# Nanobody mutations against an actinomycete DNA repair methyltransferase

Target sequence: MTDTLETPSTPSTSTPGTSTPKDGVGLWTTVSTPDGAFTVVADTDGIILASGWTDTPEYLVALVHRDLRPHDLRGPAELGRTPELTTITEAVEAYYADDFGPAAAQPVVQRSGPFIEKAWAALRGVTAGTAVTYTELAERAGEPAAIRAAASACARNAAALFVPCHRVLRRDGSLGGFRYGLDIKRSLLDRETPDQEVPLPDAG

Starting nanobody: EVQLVESGGGLVQPGRSLTLSCAASGFDIIIYAMGWYRQAPGKQRELVAAIQYDEINYADSVKGRFTISRDNAKNSIYLQMNSLRPEDTALYYCAAYNVRRGTQYWGQGTQVTVSS

Folding the sequences together gives this model.
Amino acid sequence: MTDTLETPSTPSTSTPGTSTPKDGVGLWTTVSTPDGAFTVVADTDGIILASGWTDTPEYLVALVHRDLRPHDLRGPAELGRTPELTTITEAVEAYYADDFGPAAAQPVVQRSGPFIEKAWAALRGVTAGTAVTYTELAERAGEPAAIRAAASACARNAAALFVPCHRVLRRDGSLGGFRYGLDIKRSLLDRETPDQEVPLPDAG
Amino acid sequence: EVQLVESGGGLVQPGRSLTLSCAASGFDIIIYAMGWYRQAPGKQRELVAAIQYDEINYADSVKGRFTISRDNAKNSIYLQMNSLRPEDTALYYCAAYNVRRGTQYWGQGTQVTVSS
């Protein structure tokens, strides 16, 4: 509704109160993983806006809420390298080396209504090696009866892996849905499953 | 402390039904492959039924007669055994399997005996 205005002052005066076309810059890069190409789109401060198993950054941008959506994408072809995203790409590499902490720590920004944002925040608390049901997610988001809205939060998640909607299952243990396909959801869950050590039975 | 505890075994006549239960403690079964195995006297342990997420598999010898199910709220799996035959006589074990790491965790077993 409000026009985007550029301030007459220099860009160094940090003007977060007015959105300009320059604030709409998205940096992107793609990482090769065992589950295929994984692309990240972030703002110029390195805050993740979107991510997923695709080689098409425009697909990811379309998932981002219009108030956060970049309109100018800059990737490896334009930049040679994307050093602003090195921490993020190292976190993806660490994840696939079974070190799940760096991905859990990456800053993410997503926008929607209050319930969906609470559901995304609750998802950040679901640690690797655990899972919740859609019902439990709704409860953690503050509306125990809002199971369909919790499923919608998972479907609308623009920042896959970093907001771990793959850790949400149906009550019967079935996978439910996943934007990037159930094979990838299974692969992520299997990777995260902890090993438990017990003695073998004598008769076995 | 990780445990799998089977129950529901017993002596039944051919053609009758039993339901086995396996309660897990110390870990959350929802992310594991869970299964039932059986071992008849003098035989090797064999898979009967397995469930992981949306996938269910049965041994050919039990298809159509046995049904595996899962109740994640109770952290348990079940085996509904219908149309029981004498060759179903075995010690039945619950197992959890970490698919990626190839490790298996076993219960102590529950005896099922099918005879007239």

The target was methylated-DNA-protein-cysteine S-methyltransferase from Actinomycetes. The site comprised a helix bearing R186, L189, D190 and R191, the tail after it (T193 to V198), and loops at D98, G129 to A131 and L169 to L175.

Nothing was assayed: all structures and effects on binding were model predictions. Each candidate was built from and compared with the incumbent, the best design so far. Numbering runs sequentially along each chain, not by an antibody scheme.

## The CDRs across the loops, helix and tail

The first candidate, I30->V, shortened a CDR1 side chain that rested against target L169 and G173. It was predicted to bind worse. Valine only grazed those residues, while the backbone of binder I31 gained a hydrogen bond to target T193. Whether the thinner packing caused the loss was unclear.

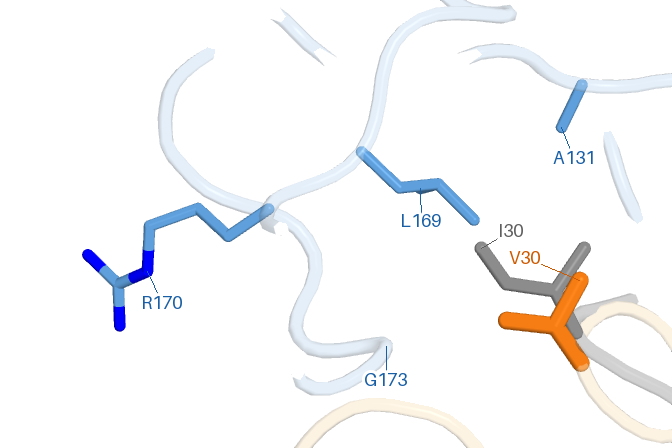
I30->V near target L169 and G173, with the old side chain gray, the new one orange and target residues blue. Dashes in these pictures mark polar contacts in a single prediction; only those that persist from model to model count as bonds in the text.

Q52->E + D54->I + V99->Q came next. Binder Q52 had hydrogen-bonded to target D190, which V99 brushed, and binder D54 had lain against target S174 and L175, bonding to the latter's backbone. The result was a large predicted loss, with no reliable placement of the nanobody. A glutamate beside target D190 might have been repelled, but no mutation was isolated.

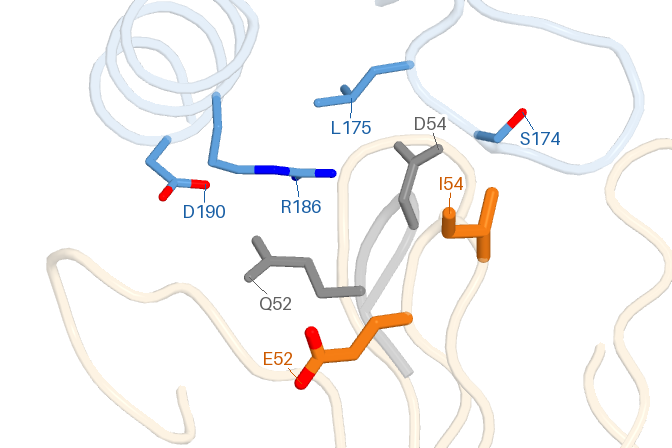
D54->I and Q52->E with target S174, L175, R186 and D190.

D54->F + E55->N + Y105->A replaced the same aspartate, a glutamate salt-bridged to target R186, and a CDR3 tyrosine that bonded to target D195 and the Q196 backbone while contacting Q196 and V198. This candidate was expected to be a far weaker binder. Its bound arrangement was uncertain, perhaps because polar anchors in CDR2 and CDR3 went together.

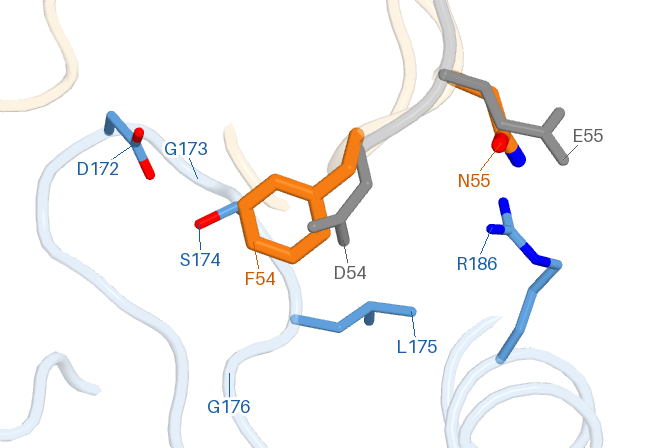
D54->F and E55->N, overlaid on the incumbent's pose, near target S174, L175 and R186.

Y53->K exchanged a CDR2 ring that sat against target L175, R186 and L189 and hydrogen-bonded to D190. It was a much poorer predicted binder, with no dependable pose. Lysine probably could not cover the leucines as the ring had, and it would bring positive charge near target R186.

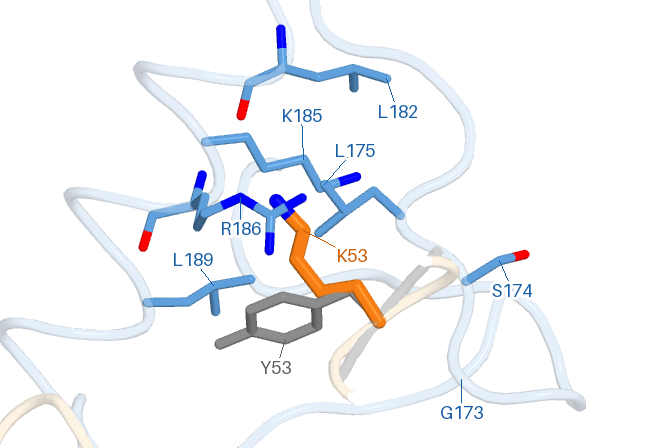
Y53->K, overlaid on the incumbent's pose, among target L175, R186 and L189.

I30->P revisited the isoleucine lying on target L169 and G173. Predicted binding was about unchanged, and the starting design stayed. Proline made only glancing contact with target A131 and L169. Binder F27, Y53 and R70 gained packing against target Q196, L169 and D172 respectively, while hydrogen bonds from binder Y53 to target D190 and binder N72 to the target R171 backbone disappeared. These shifts may have cancelled out.

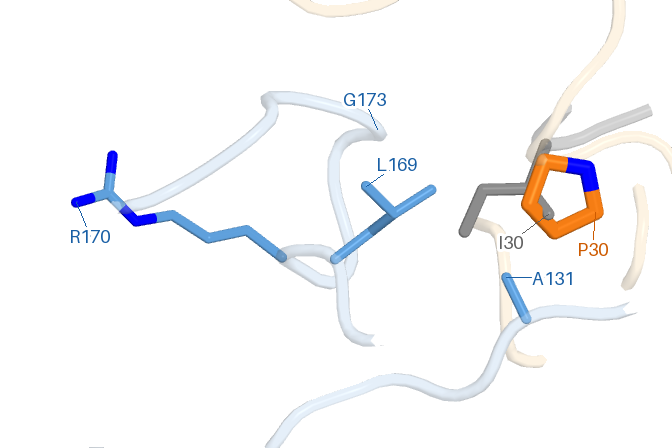
I30->P beside target A131, L169 and G173.

Y53->R again replaced the tyrosine spanning target L175, R186, L189 and D190. The candidate was predicted to bind far worse and could not be placed with confidence. Taken with lysine, this suggested that a flexible cation was ill suited to a leucine patch bordered by arginine.

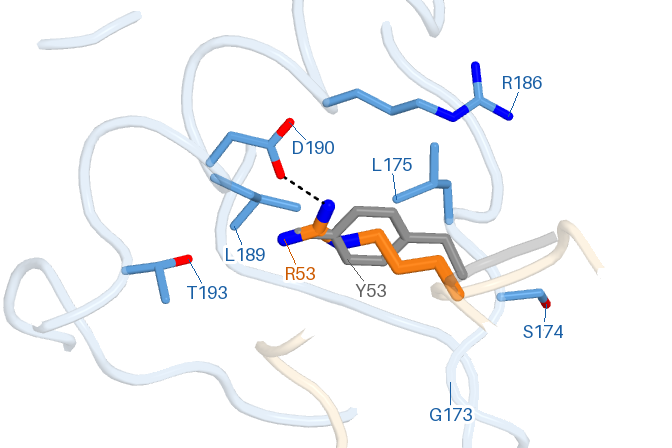
Y53->R with target L175, R186, L189 and D190.

Y32->I + R100->N + T103->I altered CDR1 and CDR3. Binder Y32 had contacted target T193 and bonded to the P194 backbone. Binder R100 had salt-bridged to target D98 and leaned on D190 and the like-charged R191, and binder T103 had bonded to target D195. A large predicted loss followed, leaving no trustworthy pose. Removing these polar contacts together was a plausible cause.

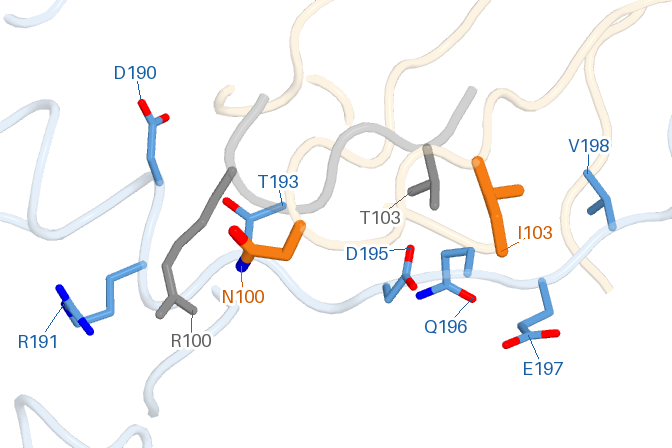
R100->N and T103->I, overlaid on the incumbent's pose, near target D190, R191 and D195.

## CDR1 and CDR3, from the A131 loop to the tail

D28->Q changed a CDR1 residue with no persistent target contact. It gave a predicted gain and became the incumbent. Glutamine hydrogen-bonded to the backbone of target A131, probably because it reaches farther than aspartate and its amide can donate a hydrogen bond.

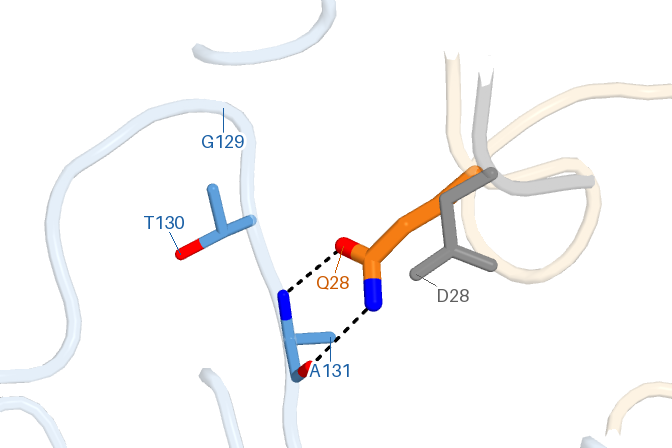
D28->Q beside target G129, T130 and A131.

V99->K replaced a CDR3 valine that now packed against target D190. It was a poorer predicted binder and was dropped. Lysine scarcely met D190 and formed no salt bridge. Binder R45 and Q104 gained bonds to the target backbone at P201 and Q196, but binder Y32 lost its bonds to target P194 and Q196, and binder V2 left Q196. That disturbance along the tail may have been the cost.

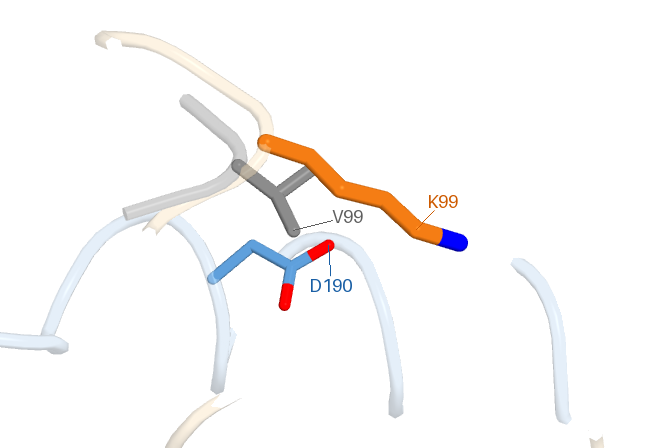
V99->K next to target D190.

I30->V + I31->L + Y97->K followed. Binder I30 had touched target L169 and G173, binder I31 had contacted target G129 and T193, its backbone bonding to the latter, and binder Y97 had no lasting contact. The candidate was predicted to bind better, and all three mutations were carried forward. V30 kept the same partners, L31 lay against target T130 and T193, and K97 still lacked a steady partner. Valine alone had been unfavorable earlier, so the other mutations or the changed context probably helped, though none was isolated.

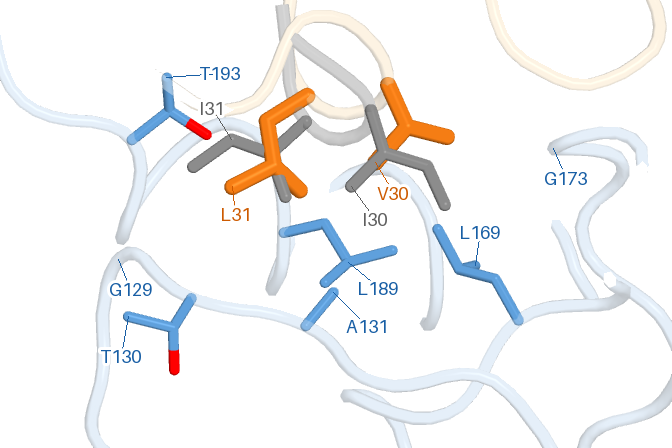
I31->L and I30->V with target G129, T130, L169, G173 and T193.

R101->L removed a CDR3 arginine that salt-bridged to target D98, bonded to the T193 backbone and rested on D195. Predicted binding held level, so arginine stayed. Leucine kept only the D195 packing, and binder F27 left target Q196. New backbone-mediated bonds, from binder L31 to target T193 and binder R100 to target R191, may have compensated.

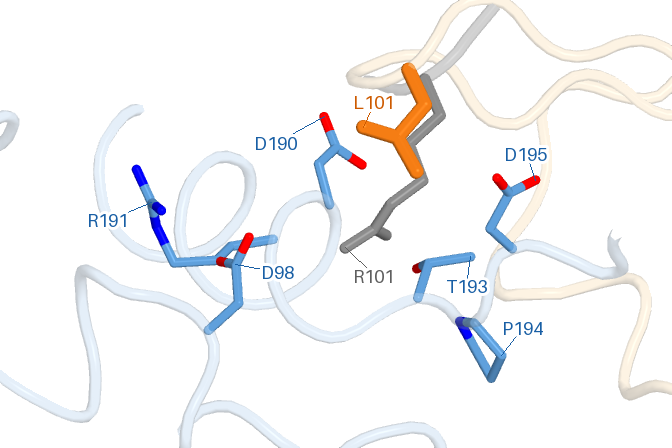
R101->L near target D98, T193 and D195.

Y32->M swapped a CDR1 tyrosine that lay on target T193 and bonded to Q196 and the P194 backbone. The candidate was expected to be a weaker binder. Methionine preserved the packing but neither bond, and binder F27 lost contact with target Q196. Gains elsewhere, including a salt bridge from binder R101 to target D195, apparently could not replace the tyrosine's hold on the tail.

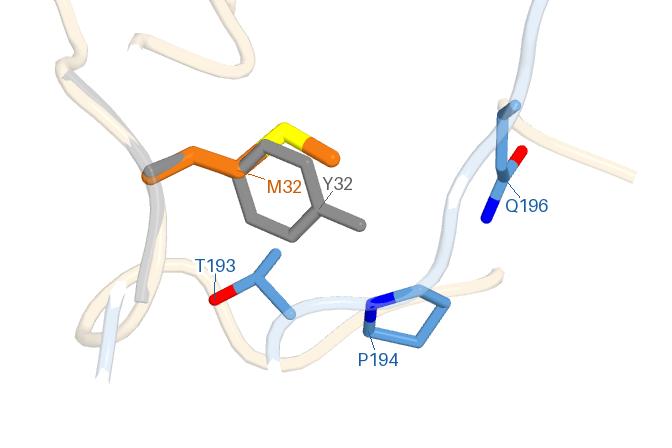
Y32->M with target T193, P194 and Q196.

## Polar contacts at target L175 and D195

Q28->L + D54->M + N98->H changed binder residues that all bonded to target backbone: Q28 at A131, D54 at L175, and N98 at T193 and P194. Binder N98 had also bonded to target D195. This was a far poorer predicted binder, without a well-defined complex. Leucine and methionine side chains cannot make such bonds, and histidine may have fitted badly, but their shares could not be separated.

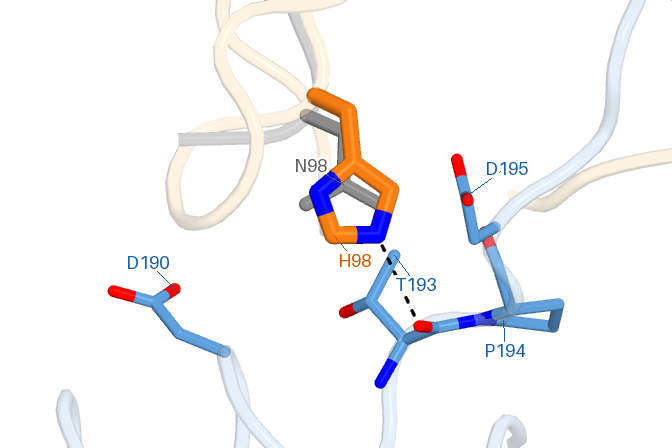
N98->H among target D190, T193, P194 and D195.

In D54->Y + E55->D + T103->V, the outgoing residues had respectively engaged target S174 and the L175 backbone, salt-bridged to R186, and bonded to D195. The predicted loss was large. Binder Y54 lay against target D172 and S174 without the backbone bond, and D55 kept the salt bridge. Binder V103 lost steady contact and Y105 lost its bond to target D195, although binder R101 gained a salt bridge there. The missing hydrogen bonds seemed the likeliest cause.

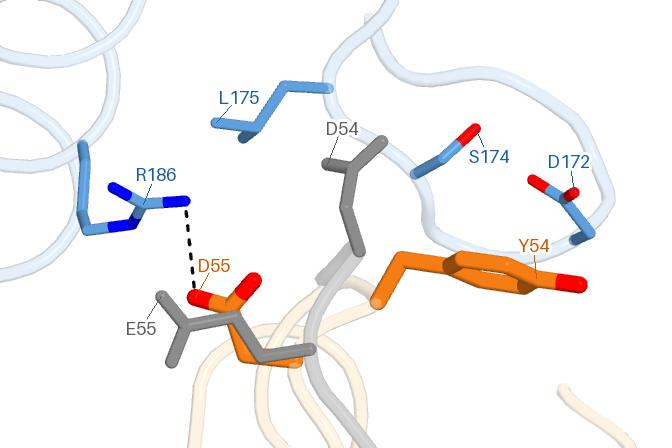
D54->Y and E55->D beside target D172, S174, L175 and R186.

## CDR1 beside target L169

V30->M lengthened the binder side chain touching target L169 and G173. It made no appreciable difference to predicted binding and was not kept. Methionine retained only L169, while binder L31 picked up target A131, possibly an even trade.

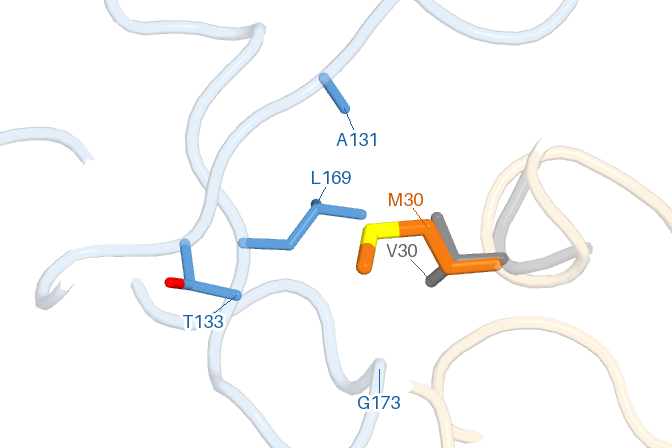
V30->M near target A131, L169 and G173.

V30->N put a small amide in place of that valine against target L169 and G173. It was a better predicted binder and became the incumbent. Asparagine kept the L169 contact and hydrogen-bonded to the target A131 backbone. Binder L31 gained packing on target G129 and L189, and binder Y53 on target L169, although the Y53 bond to target D190 and the binder N72 bond to target R171 were lost. The new backbone bond and closer neighboring packing probably outweighed those losses.

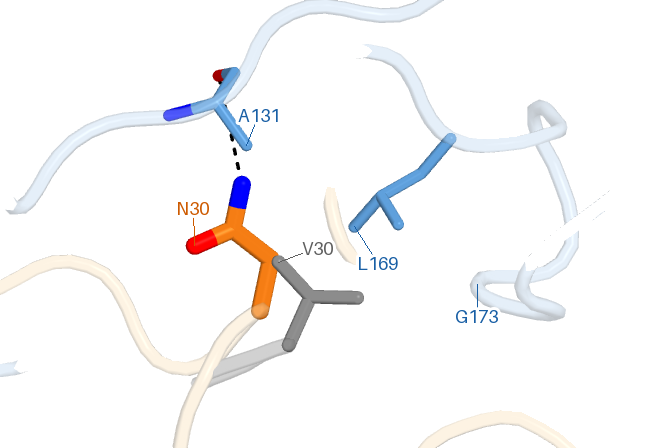
V30->N with target A131, L169 and G173.

## The whole interface

The best design carried D28->Q + I30->N + I31->L + Y97->K and was predicted to bind far better than the start, with a confidently modelled interface.

Final sequence: EVQLVESGGGLVQPGRSLTLSCAASGFQINLYAMGWYRQAPGKQRELVAAIQYDEINYADSVKGRFTISRDNAKNSIYLQMNSLRPEDTALYYCAAKNVRRGTQYWGQGTQVTVSS

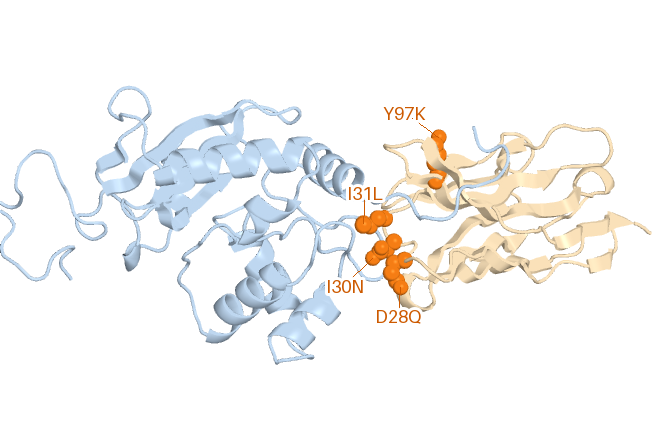
The final complex, with the target pale blue, the binder pale orange and side chains that differ from the start as orange spheres.

The predictions favored CDR1 amides able to reach the target A131 backbone. Glutamine at binder position 28 and asparagine at 30 each did so when introduced, though only N30 held that bond in the final model. Beside them, leucine at 31 supplied hydrophobic packing, but its benefit was never separated from its companion mutations.

They also favored tyrosines at binder positions 53 and 32: the former apparently for its ring over target L175 and L189, the latter for hydrogen bonds to the tail. Polar binder residues Q52, D54, E55, N98, R100 and T103, along with Y105, completed the main interface, though they were changed only in combinations. The salt bridge from binder R101 appeared dispensable.

The predictions disfavored a cation at 53, lysine at 99, methionine at 32, and every combination that put a hydrophobic or aromatic residue at 54. On this largely loop-built site, they favored preserving side chains that hydrogen-bond to exposed target backbone over adding nonpolar bulk.